The target is the DUF3768 domain-containing protein from Brucellaceae, and the binder is a 64-residue minibinder.

Target sequence: MSHDYATAVQIAALNDRFRQRLQIPVFGDDGLRGYHVMTQGFANLPPVMQIEICALIRAQADFNIDNDPYGEHDFGAIRHKAALVFWKIECYSDETCRYDTSTPHDPEKCFRVMTVMLADEW

Starting binder sequence: MEMKARKIEENLRFFVFTENGKEAKAFVYLKDGKIKDIEMKDSYDDFTFDEIDKYKEEIKKYLQ

Predicted complex (target, then binder):
């Protein structure tokens, strides 16, 4: 779903906050609902590589028209040693994850699932 | 049909096609700015030859 420019900026800010909590405990209610999940292929990487890649994902700031043409910060790629890792954030209307939300800029109406995976697992 | 195209690395592009509730994915490998190979990641159980050929043609048009 395409959004206007101002809405995309709001979505990107929420997606950034959600991504930056990857593997970080959240205390209290920060208003963002969802899960972070890792695929079996990513989870089978050496544990130190998993930690290093997740740190790179949390710190990622190189979004541009070529890698993020919709400006929502909802996808990225990390090359670390021999591994190519993708991550994505999908916004659903509720925790059942059956339907995309039409209002991903409203955190009360959006349930986020962030998936970290090997690129060939998508 | 929706198509999302993303640059992954200088010589690697990633395409996702969404159509009729189905998702098709492709890695596109480049050499010297030209398409070297298009690797479709989907099985023919999910897509016909005509659908796959259509997605490959859309990739070629986009990167032309």
């Amino acid at each position: 779903m395409s959004h206007d420019y101002a809405t995309a900026v709001q979505i990107a800010a929420l997606n950034d906050r959600f991504r930056q909590r990857l593997q970080i405990p959240v205390f209290g209610d920060d208003g963002l609902r969802g899960y972070h999940v890792m695929t079996q292929g990513f989870a089978n990487l050496p544990p130190v590589m998993q930690i290093e890649i997740c740190a790179l994902i949390r710190a990622q700031a190189d979004f541009n028209i070529d890698n993020d043409p919709y400006g929502e910060h909802d996808f990225g790629a990390i090359r670390h040693k021999a591994a190519l890792v993708f991550w994505k954030i999908e916004c659903y209307s509720d925790e059942t994850c059956r339907y995309d939300t039409s209002t991903p800029h409203d955190p009360e109406k959006c349930f986020r699932v962030m998936t970290v995976m090997l690129a060939d697992e998508w | 049909m929706e198509m999302k195209a993303r640059k992954i690395e200088e010589n690697l592009r990633f395409f996702v096609f969404t159509e009729n509730g189905k998702e098709a994915k492709a890695f596109v490998y480049l050499k010297d700015g030209k398409i070297k190979d298009i690797e479709m990641k989907d099985s023919y159980d999910d897509f016909t030859f005509d659908e796959i050929d259509k997605y490959k043609e859309e990739i070629k048009k986009y990167l032309q």

The structures and outcomes here are all computed, each effect coming from a comparison of a structure prediction model's interface scores, and none has been measured.

Step 1 is a single substitution, T to K at position 18, on the binder's second strand. T18 makes no lasting contact with the target. What happens to predicted binding with K18 is that it goes up, and lysine is carried forward. The new side chain has no lasting contact of its own, so the contacts don't explain the gain.

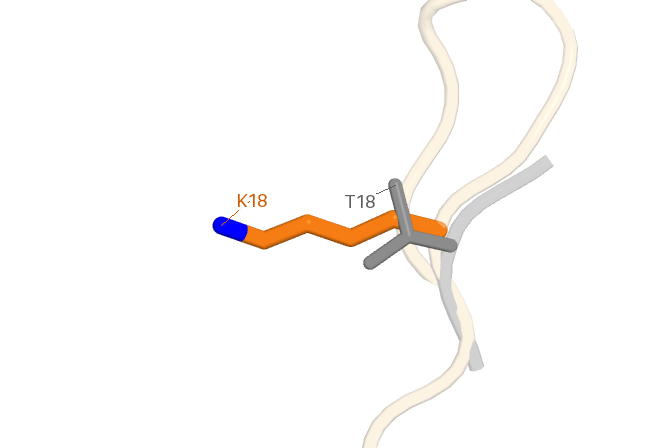
T18K on the binder, with the old side chain in gray and the new one in orange; no target residue is close enough to be drawn. Throughout, dashed lines are the polar contacts of just the one model drawn; the description keeps to bonds found in a majority of the models.

Step 2 changes K to I at position 41, in a binder loop. K41 only grazes the target's D120. The binder with I41 is predicted to underperform the incumbent, which stays as it was. Isoleucine touches nothing lasting, while the binder's K25 gains a side-chain hydrogen bond to the backbone of the target's W122. Losing a positive charge near an acidic residue is a plausible cause.

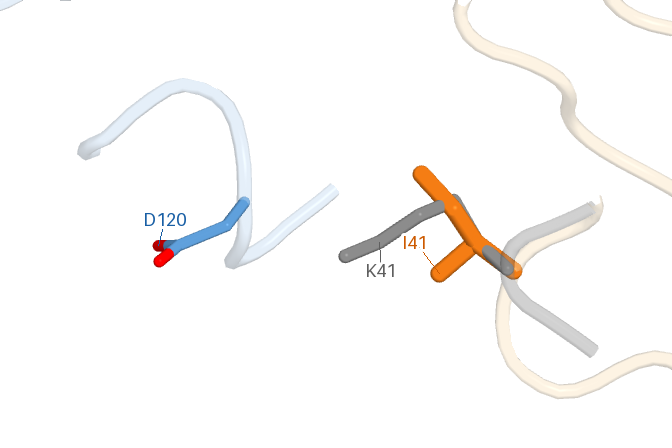
K41I on the binder, with the target's D120.

Step 3 combines three substitutions: A to V at position 5, I to T at position 8 and E to A at position 23. A5 makes a backbone hydrogen bond to the target's Y70, I8 sits against F75, A77, L84 and F86, and E23 hydrogen-bonds to W122. Engineered into the incumbent, the trio is predicted to loosen binding by a wide margin, and it is dropped. The model can't place the altered interface with confidence, so there are no new contacts to read. Threonine is smaller and more polar than isoleucine, which may hurt against those greasy target residues, but the blame can't be divided.

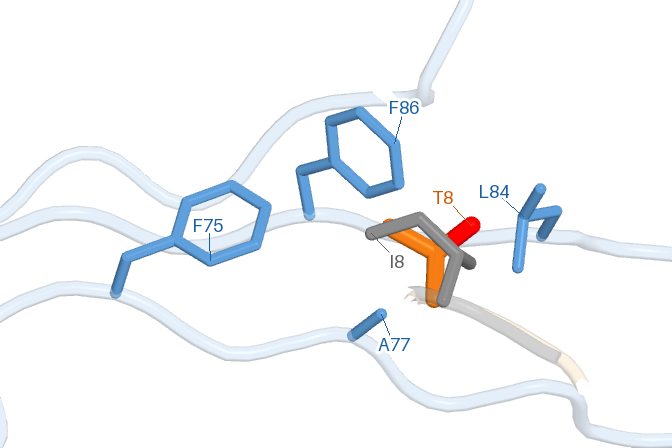
I8T on the binder, with the target's F75, A77, L84 and F86.

Step 4 pairs K to F at position 7 with E to H at position 23. K7, on the first strand, shares a backbone hydrogen bond with the target's D66 and lies against it; E23 hydrogen-bonds to W122. Here's the takeaway for the pair: predicted binding deteriorates badly, and the incumbent stands. F7 keeps the backbone bond and touches both D66 and N67, but H23 has no lasting contact. Two gains elsewhere, a backbone hydrogen bond from M3 to Y70 and a salt bridge from K18 to D100, don't rescue the design. Phenylalanine probably suits acidic D66 less well than lysine does, though the histidine may share the fault.

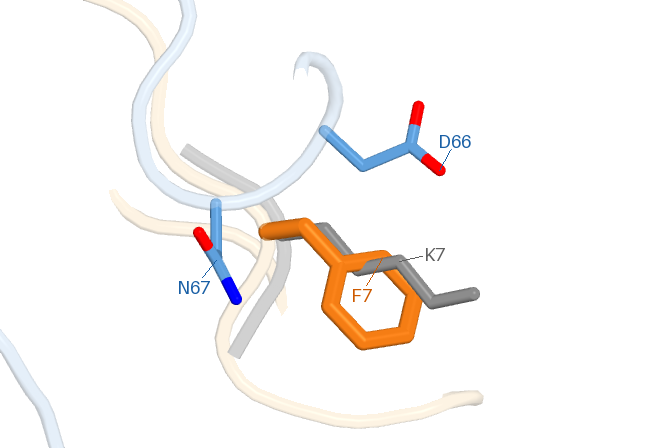
K7F on the binder, with the target's D66 and N67.

Step 5 takes R to Y at position 6, on the first strand. R6 forms salt bridges with the target's D68 and D74 and rests against Y70 and F75. What happens to predicted binding with Y6 is that it goes down, so arginine stays. Tyrosine touches P69 and F75 but has neither salt bridge and no longer meets Y70. Its new contact with P69 probably doesn't make up for those losses.

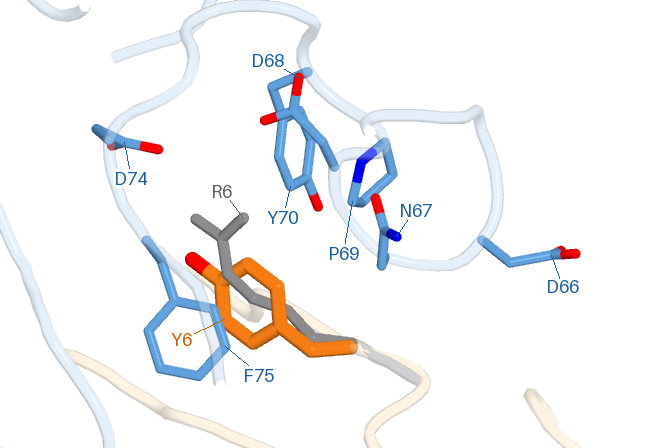
R6Y on the binder, with target residues including D68, P69, Y70, D74 and F75.

Step 6 returns to position 8, this time I to Y alone. I8 still sits among the target's F75, A77, L84 and F86. The binder with Y8 is predicted to underperform the incumbent by a wide margin, and isoleucine is kept. No trustworthy placement emerges for the tyrosine. Its larger, partly polar side chain may simply be a poor match for a site filled by a compact aliphatic one.

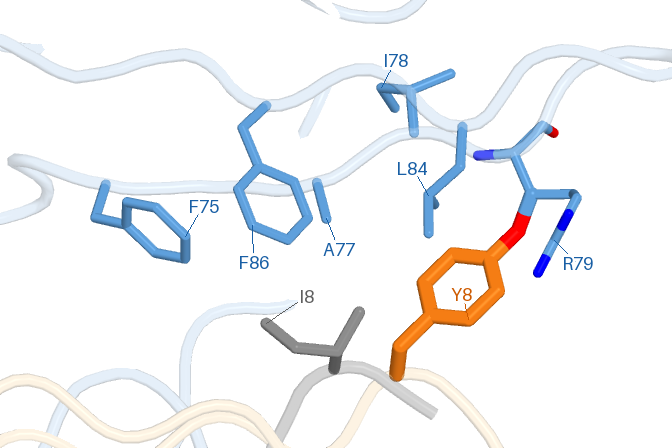
I8Y on the binder, with target residues including F75, A77, L84 and F86.

Step 7 makes two neighboring substitutions, K to R at position 4 and A to I at position 5. K4 lies against the target's Y70, and A5 makes its backbone hydrogen bond to the same residue. Engineered into the incumbent, the pair is predicted to loosen binding, and neither is adopted. R4 still covers Y70 and I5 keeps the backbone bond; the one recorded loss is the binder's V16 coming away from W122. That is thin evidence, and the contacts don't settle which substitution matters.

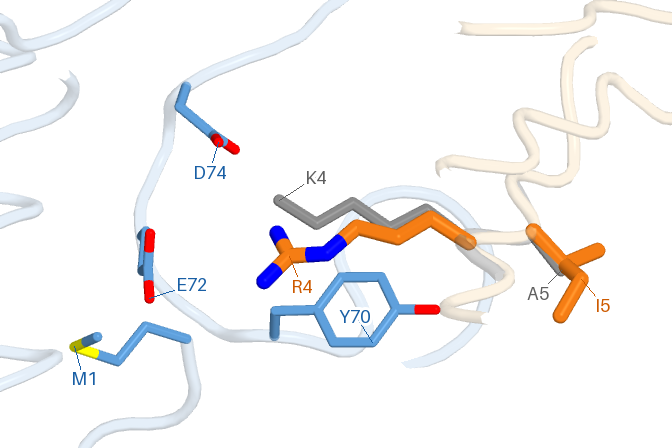
K4R and A5I on the binder, with the target's M1, Y70, E72 and D74.

Step 8 joins E to D at position 23 with F to K at position 27, both on the third strand. E23 hydrogen-bonds to the target's W122, and F27 lies against F86 and A119. Here's the takeaway for the pair: predicted binding deteriorates sharply, and the incumbent is unchanged. D23 loses its partner. K27 hydrogen-bonds to the backbone of A119 and touches W122, but no longer covers F86, and the binder's I8 loses A77 and L84. Putting a charged chain where an aromatic one met F86 is a likely contributor, with the aspartate's share unknown.

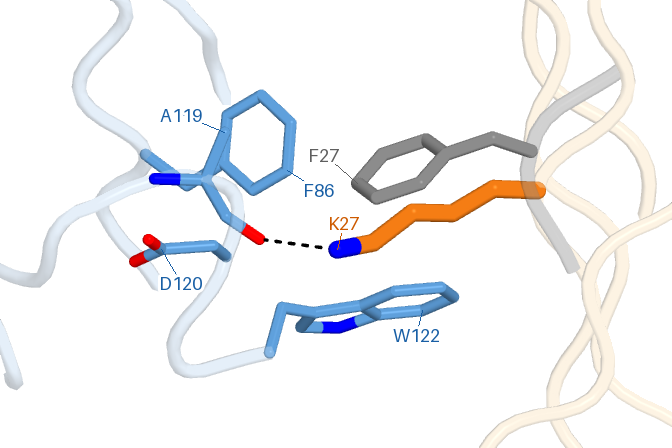
F27K on the binder, with the target's F86, A119, D120 and W122.

Step 9 combines R to W at position 6 with F to V at position 14, on the second strand. R6 holds D68 and D74 and rests against Y70 and F75; F14 covers the target's F75, F86 and W122. What happens to predicted binding with this pair is that it goes up, and both substitutions join the incumbent. W6 gives up the salt bridges but covers P69, Y70 and F75, and V14 reaches the same three residues as phenylalanine did. The binder's F27 now also meets W122, while E23 loses its hydrogen bond there. Tryptophan's large aromatic surface may offset the lost charge pairs, but the credit belongs to the pair.

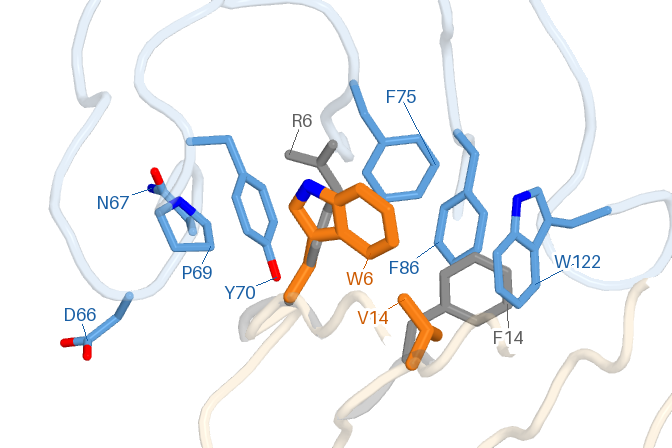
R6W and F14V on the binder, with target residues including P69, Y70, F75, F86 and W122.

Step 10 brings W to R at position 6, K to R at position 25 and S to N at position 43. W6 covers P69, Y70 and F75; K25 lies against W122, with its charge near that of the target's K88; S43, in a loop, touches nothing lasting. The binder with all three is predicted to match the incumbent, which is retained. R6 regains D68 and D74 and keeps F75, R25 behaves as lysine did, and N43 remains idle. The binder's V14 loses F75. At position 6, charge pairing and aromatic coverage may be roughly interchangeable here.

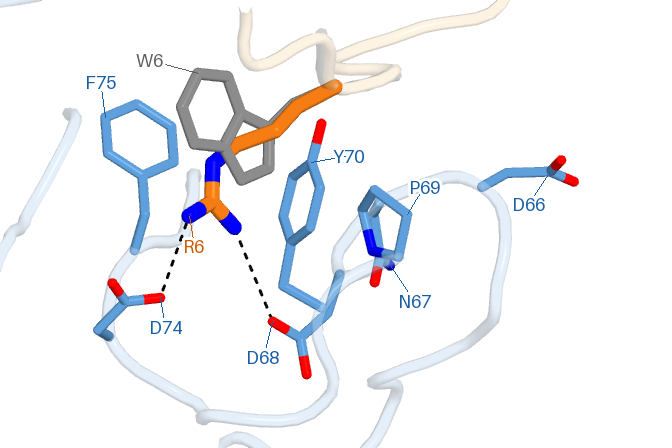
W6R on the binder, with target residues including D68, P69, Y70, D74 and F75.

Step 11 sets V to L at position 14 beside K to R at position 25. V14 touches F75, F86 and W122; K25 lies against W122 near K88. Engineered into the incumbent, the pair is predicted to loosen binding severely, and it goes no further. L14 loses F86, and the binder's V16 and F27 both come away from W122, though R25 stays on it. Leucine's extra bulk may disturb the packing; arginine at 25 was part of a neutral set one step earlier, which makes it the less likely culprit.

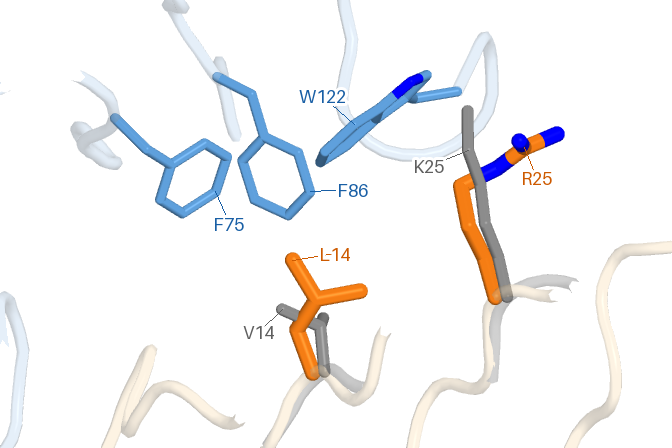
V14L and K25R on the binder, with the target's F75, F86 and W122.

Step 12 is E to K at position 9, on the first strand. E9 forms a salt bridge with the target's R79. Here's the takeaway for K9: predicted binding deteriorates greatly, and glutamate stays. The model offers no reliable placement for the lysine. The likely reason is charge, since a positive side chain replaces R79's negative partner.

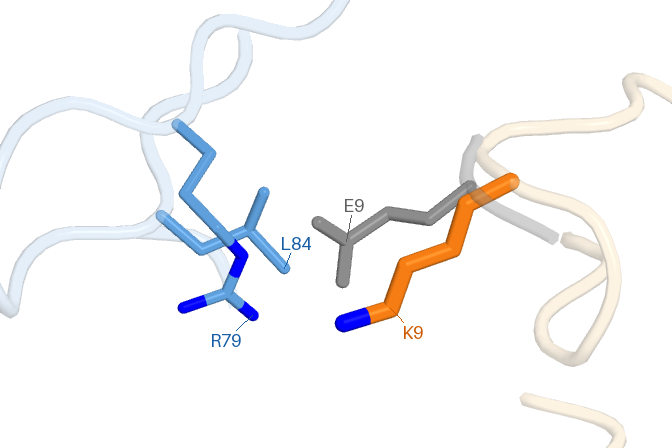
E9K on the binder, with the target's R79 and L84.

Step 13 groups W to R at position 6, V to A at position 16 and K to R at position 54. W6 covers P69, Y70 and F75, V16 rests against W122, and K54, on the binder's helix, touches nothing lasting. What happens to predicted binding with the three together is that it goes up, and all are carried forward. R6 recovers its salt bridges with D68 and D74, A16 still meets W122, and R54 stays clear of the target. The binder's K18 now pairs with D100, while V14 loses F75. The added charge pairs probably help, but no one substitution can claim the gain.

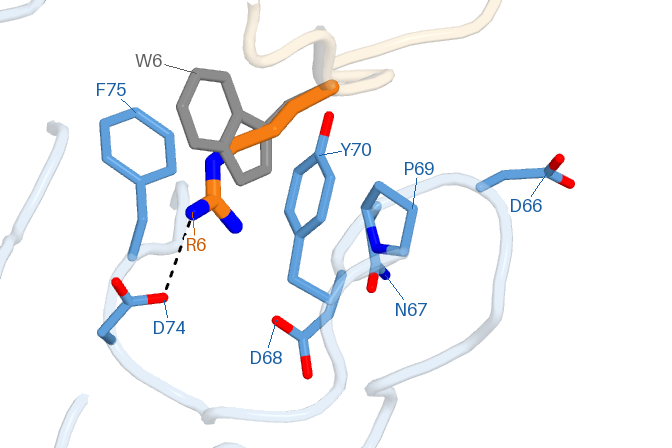
W6R on the binder, with target residues including D68, P69, Y70, D74 and F75.

Step 14 pairs K to R at position 25 with L to I at position 30, both on the third strand. K25 lies against W122 near K88, and L30 has no lasting contact. The binder with both is predicted to match the incumbent, so nothing is adopted. R25 reproduces lysine's contacts and I30 adds none, though A16 loses W122. Both swaps preserve the character of the side chain, which fits the flat result.

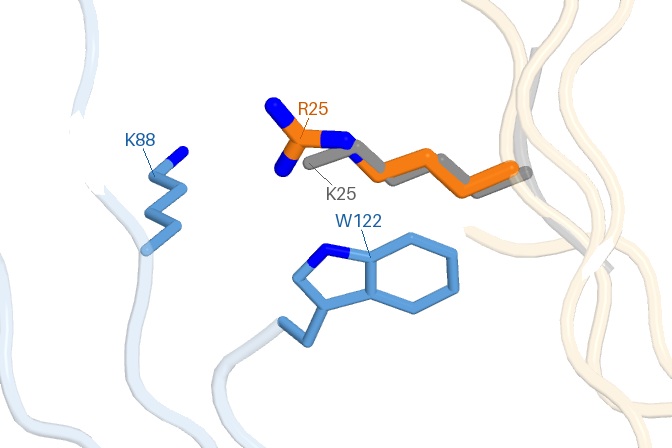
K25R on the binder, with the target's K88 and W122.

Step 15 tests K to R at position 25 alone. K25 has the same surroundings, W122 beneath it and the like-charged K88 nearby. Engineered into the incumbent, R25 is predicted to preserve binding, and lysine remains. The contacts at 25 are unchanged, and A16 again loses W122. One positive side chain appears to serve as well as the other.

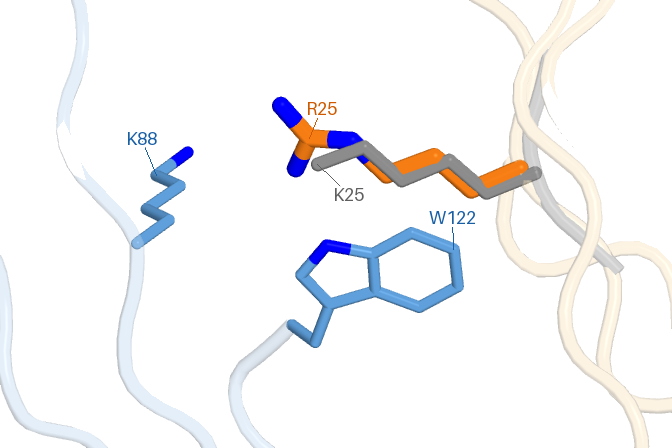
K25R as a lone substitution on the binder, with the target's K88 and W122.

Step 16 combines K to Q at position 7 with K to P at position 25. K7 shares its backbone hydrogen bond with D66 and lies against it; K25 rests on W122 near K88. Here's the takeaway for the pair: predicted binding deteriorates, and the incumbent holds its place. Q7 keeps both contacts with D66 and P25 still touches W122. The binder's E23 picks up a salt bridge with K88 but sits near the like-charged E90, R6 loses D68, and F27 loses W122. Removing lysine's charge beside D66 may contribute, but proline's share can't be separated.

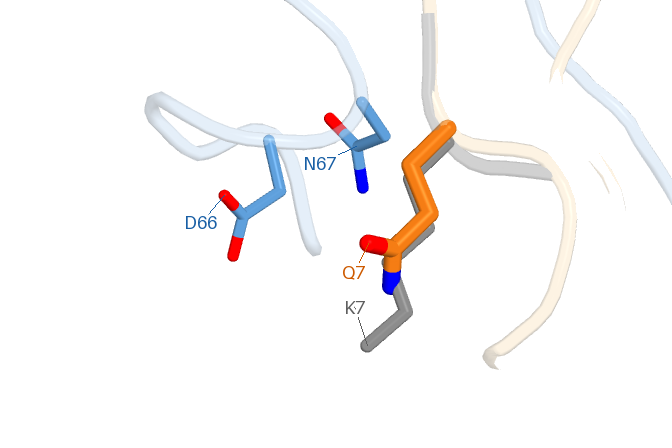
K7Q on the binder, with the target's D66 and N67.

Step 17 alters three second-strand positions: L to Y at 12, V to L at 14 and F to V at 15. L12 grazes L84, V14 covers F86 and W122, and F15 brushes W122. What happens to predicted binding with this set is that it drops steeply, and it is set aside. Y12 loses its slight contact, V15 keeps its own, and L14 actually adds F75. R6 gains a side-chain hydrogen bond to the backbone of N67, but A5 loses its bond to Y70 and A16 loses W122. More contact at 14 plainly isn't enough, and the set doesn't reveal which change does the harm.

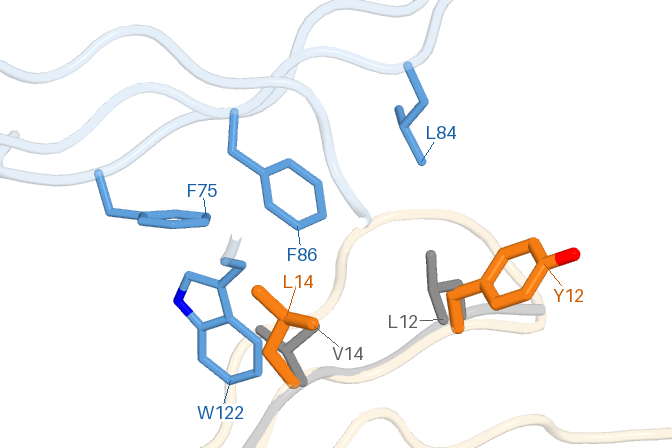
L12Y and V14L on the binder, with the target's F75, L84, F86 and W122.

Step 18 pairs K to R at position 25 with S to N at position 43. K25 keeps company with W122 and K88, and S43 touches nothing lasting. The binder with both is predicted to match the incumbent, which carries on unchanged. R25 repeats lysine's contacts, N43 stays idle, and R6 additionally meets Y70. Keeping the charge at 25 and changing a residue away from the contacts would be expected to matter little.

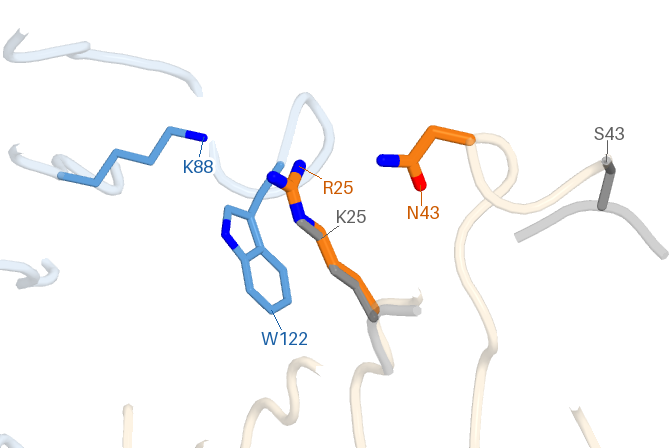
K25R and S43N on the binder, with the target's K88 and W122.

Step 19 brings R to Y at position 6, K to Y at position 25 and I to L at position 38. R6 pairs with D68 and D74 and rests against F75, K25 lies on W122 near K88, and I38, on the fourth strand, has no lasting contact. Engineered into the incumbent, the trio is predicted to loosen binding drastically, and it is rejected. The model gives no dependable placement for any of the three. Two positive charges disappear at once, including the one facing D68 and D74, which is a reasonable suspect but not an isolated one.

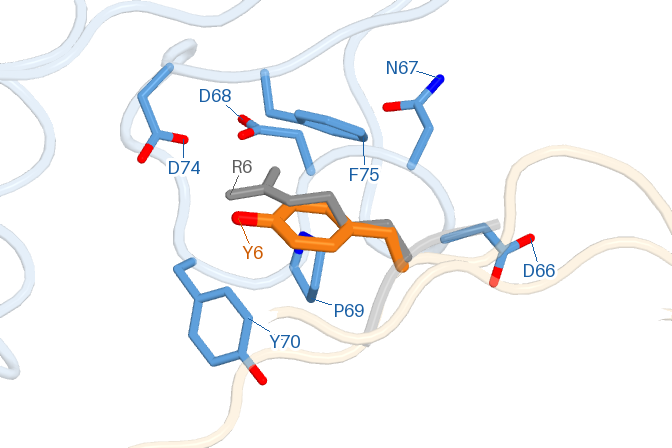
R6Y on the binder, with target residues including D68, P69, Y70, D74 and F75.

The overall best is therefore the design from step 13, which differs from the start by T18K, F14V, V16A and K54R and is predicted to bind far better than it.

Best binder sequence: MEMKARKIEENLRVFAFKENGKEAKAFVYLKDGKIKDIEMKDSYDDFTFDEIDRYKEEIKKYLQ

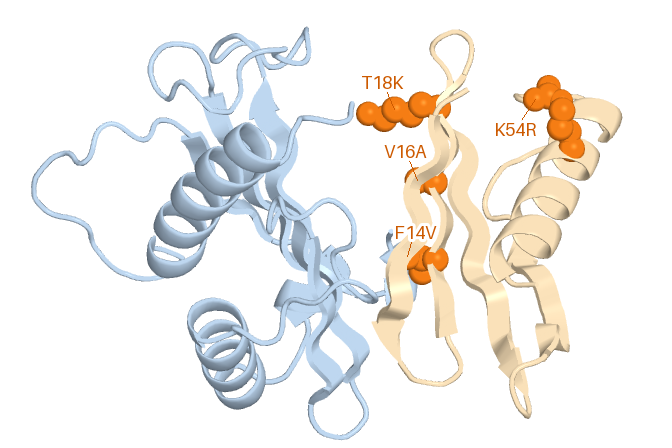
The whole complex, target in pale blue and binder in pale orange, with the side chains that differ from the start as orange spheres.

What the predictions favor against this target is a first strand that alternates greasy and charged contacts. Position 8 carries the greasy core and wants a compact aliphatic side chain: isoleucine fits F75, A77, L84 and F86, tyrosine alone is very costly, and threonine appears in a set that fails badly. Position 9 needs a negative charge for R79, and lysine should be avoided there. Position 6 does best with arginine facing D68 and D74. Tryptophan can serve in some contexts, but tyrosine is worse alone and also appears in a failing trio. At position 7, lysine beside D66 is the safer choice, since phenylalanine and glutamine both come in losing pairs.

On the second and third strands, the surface around F86 and W122 favors modest side chains at 14 and 16 and an aromatic at 27. Valine at 14 and alanine at 16 arrive in winning sets, whereas leucine at 14 appears twice in sets that fare far worse, and lysine at 27 in one. Position 25 accepts lysine or arginine equally; proline and tyrosine there come only in losing combinations. Lysine at 18 is favored on its own and can reach D100, and lysine at 41 is preferred to isoleucine. The broad lesson is to match charge with opposite charge, keep the greasy patch filled without overfilling it, and remember that a contact gained doesn't guarantee a better predicted binder.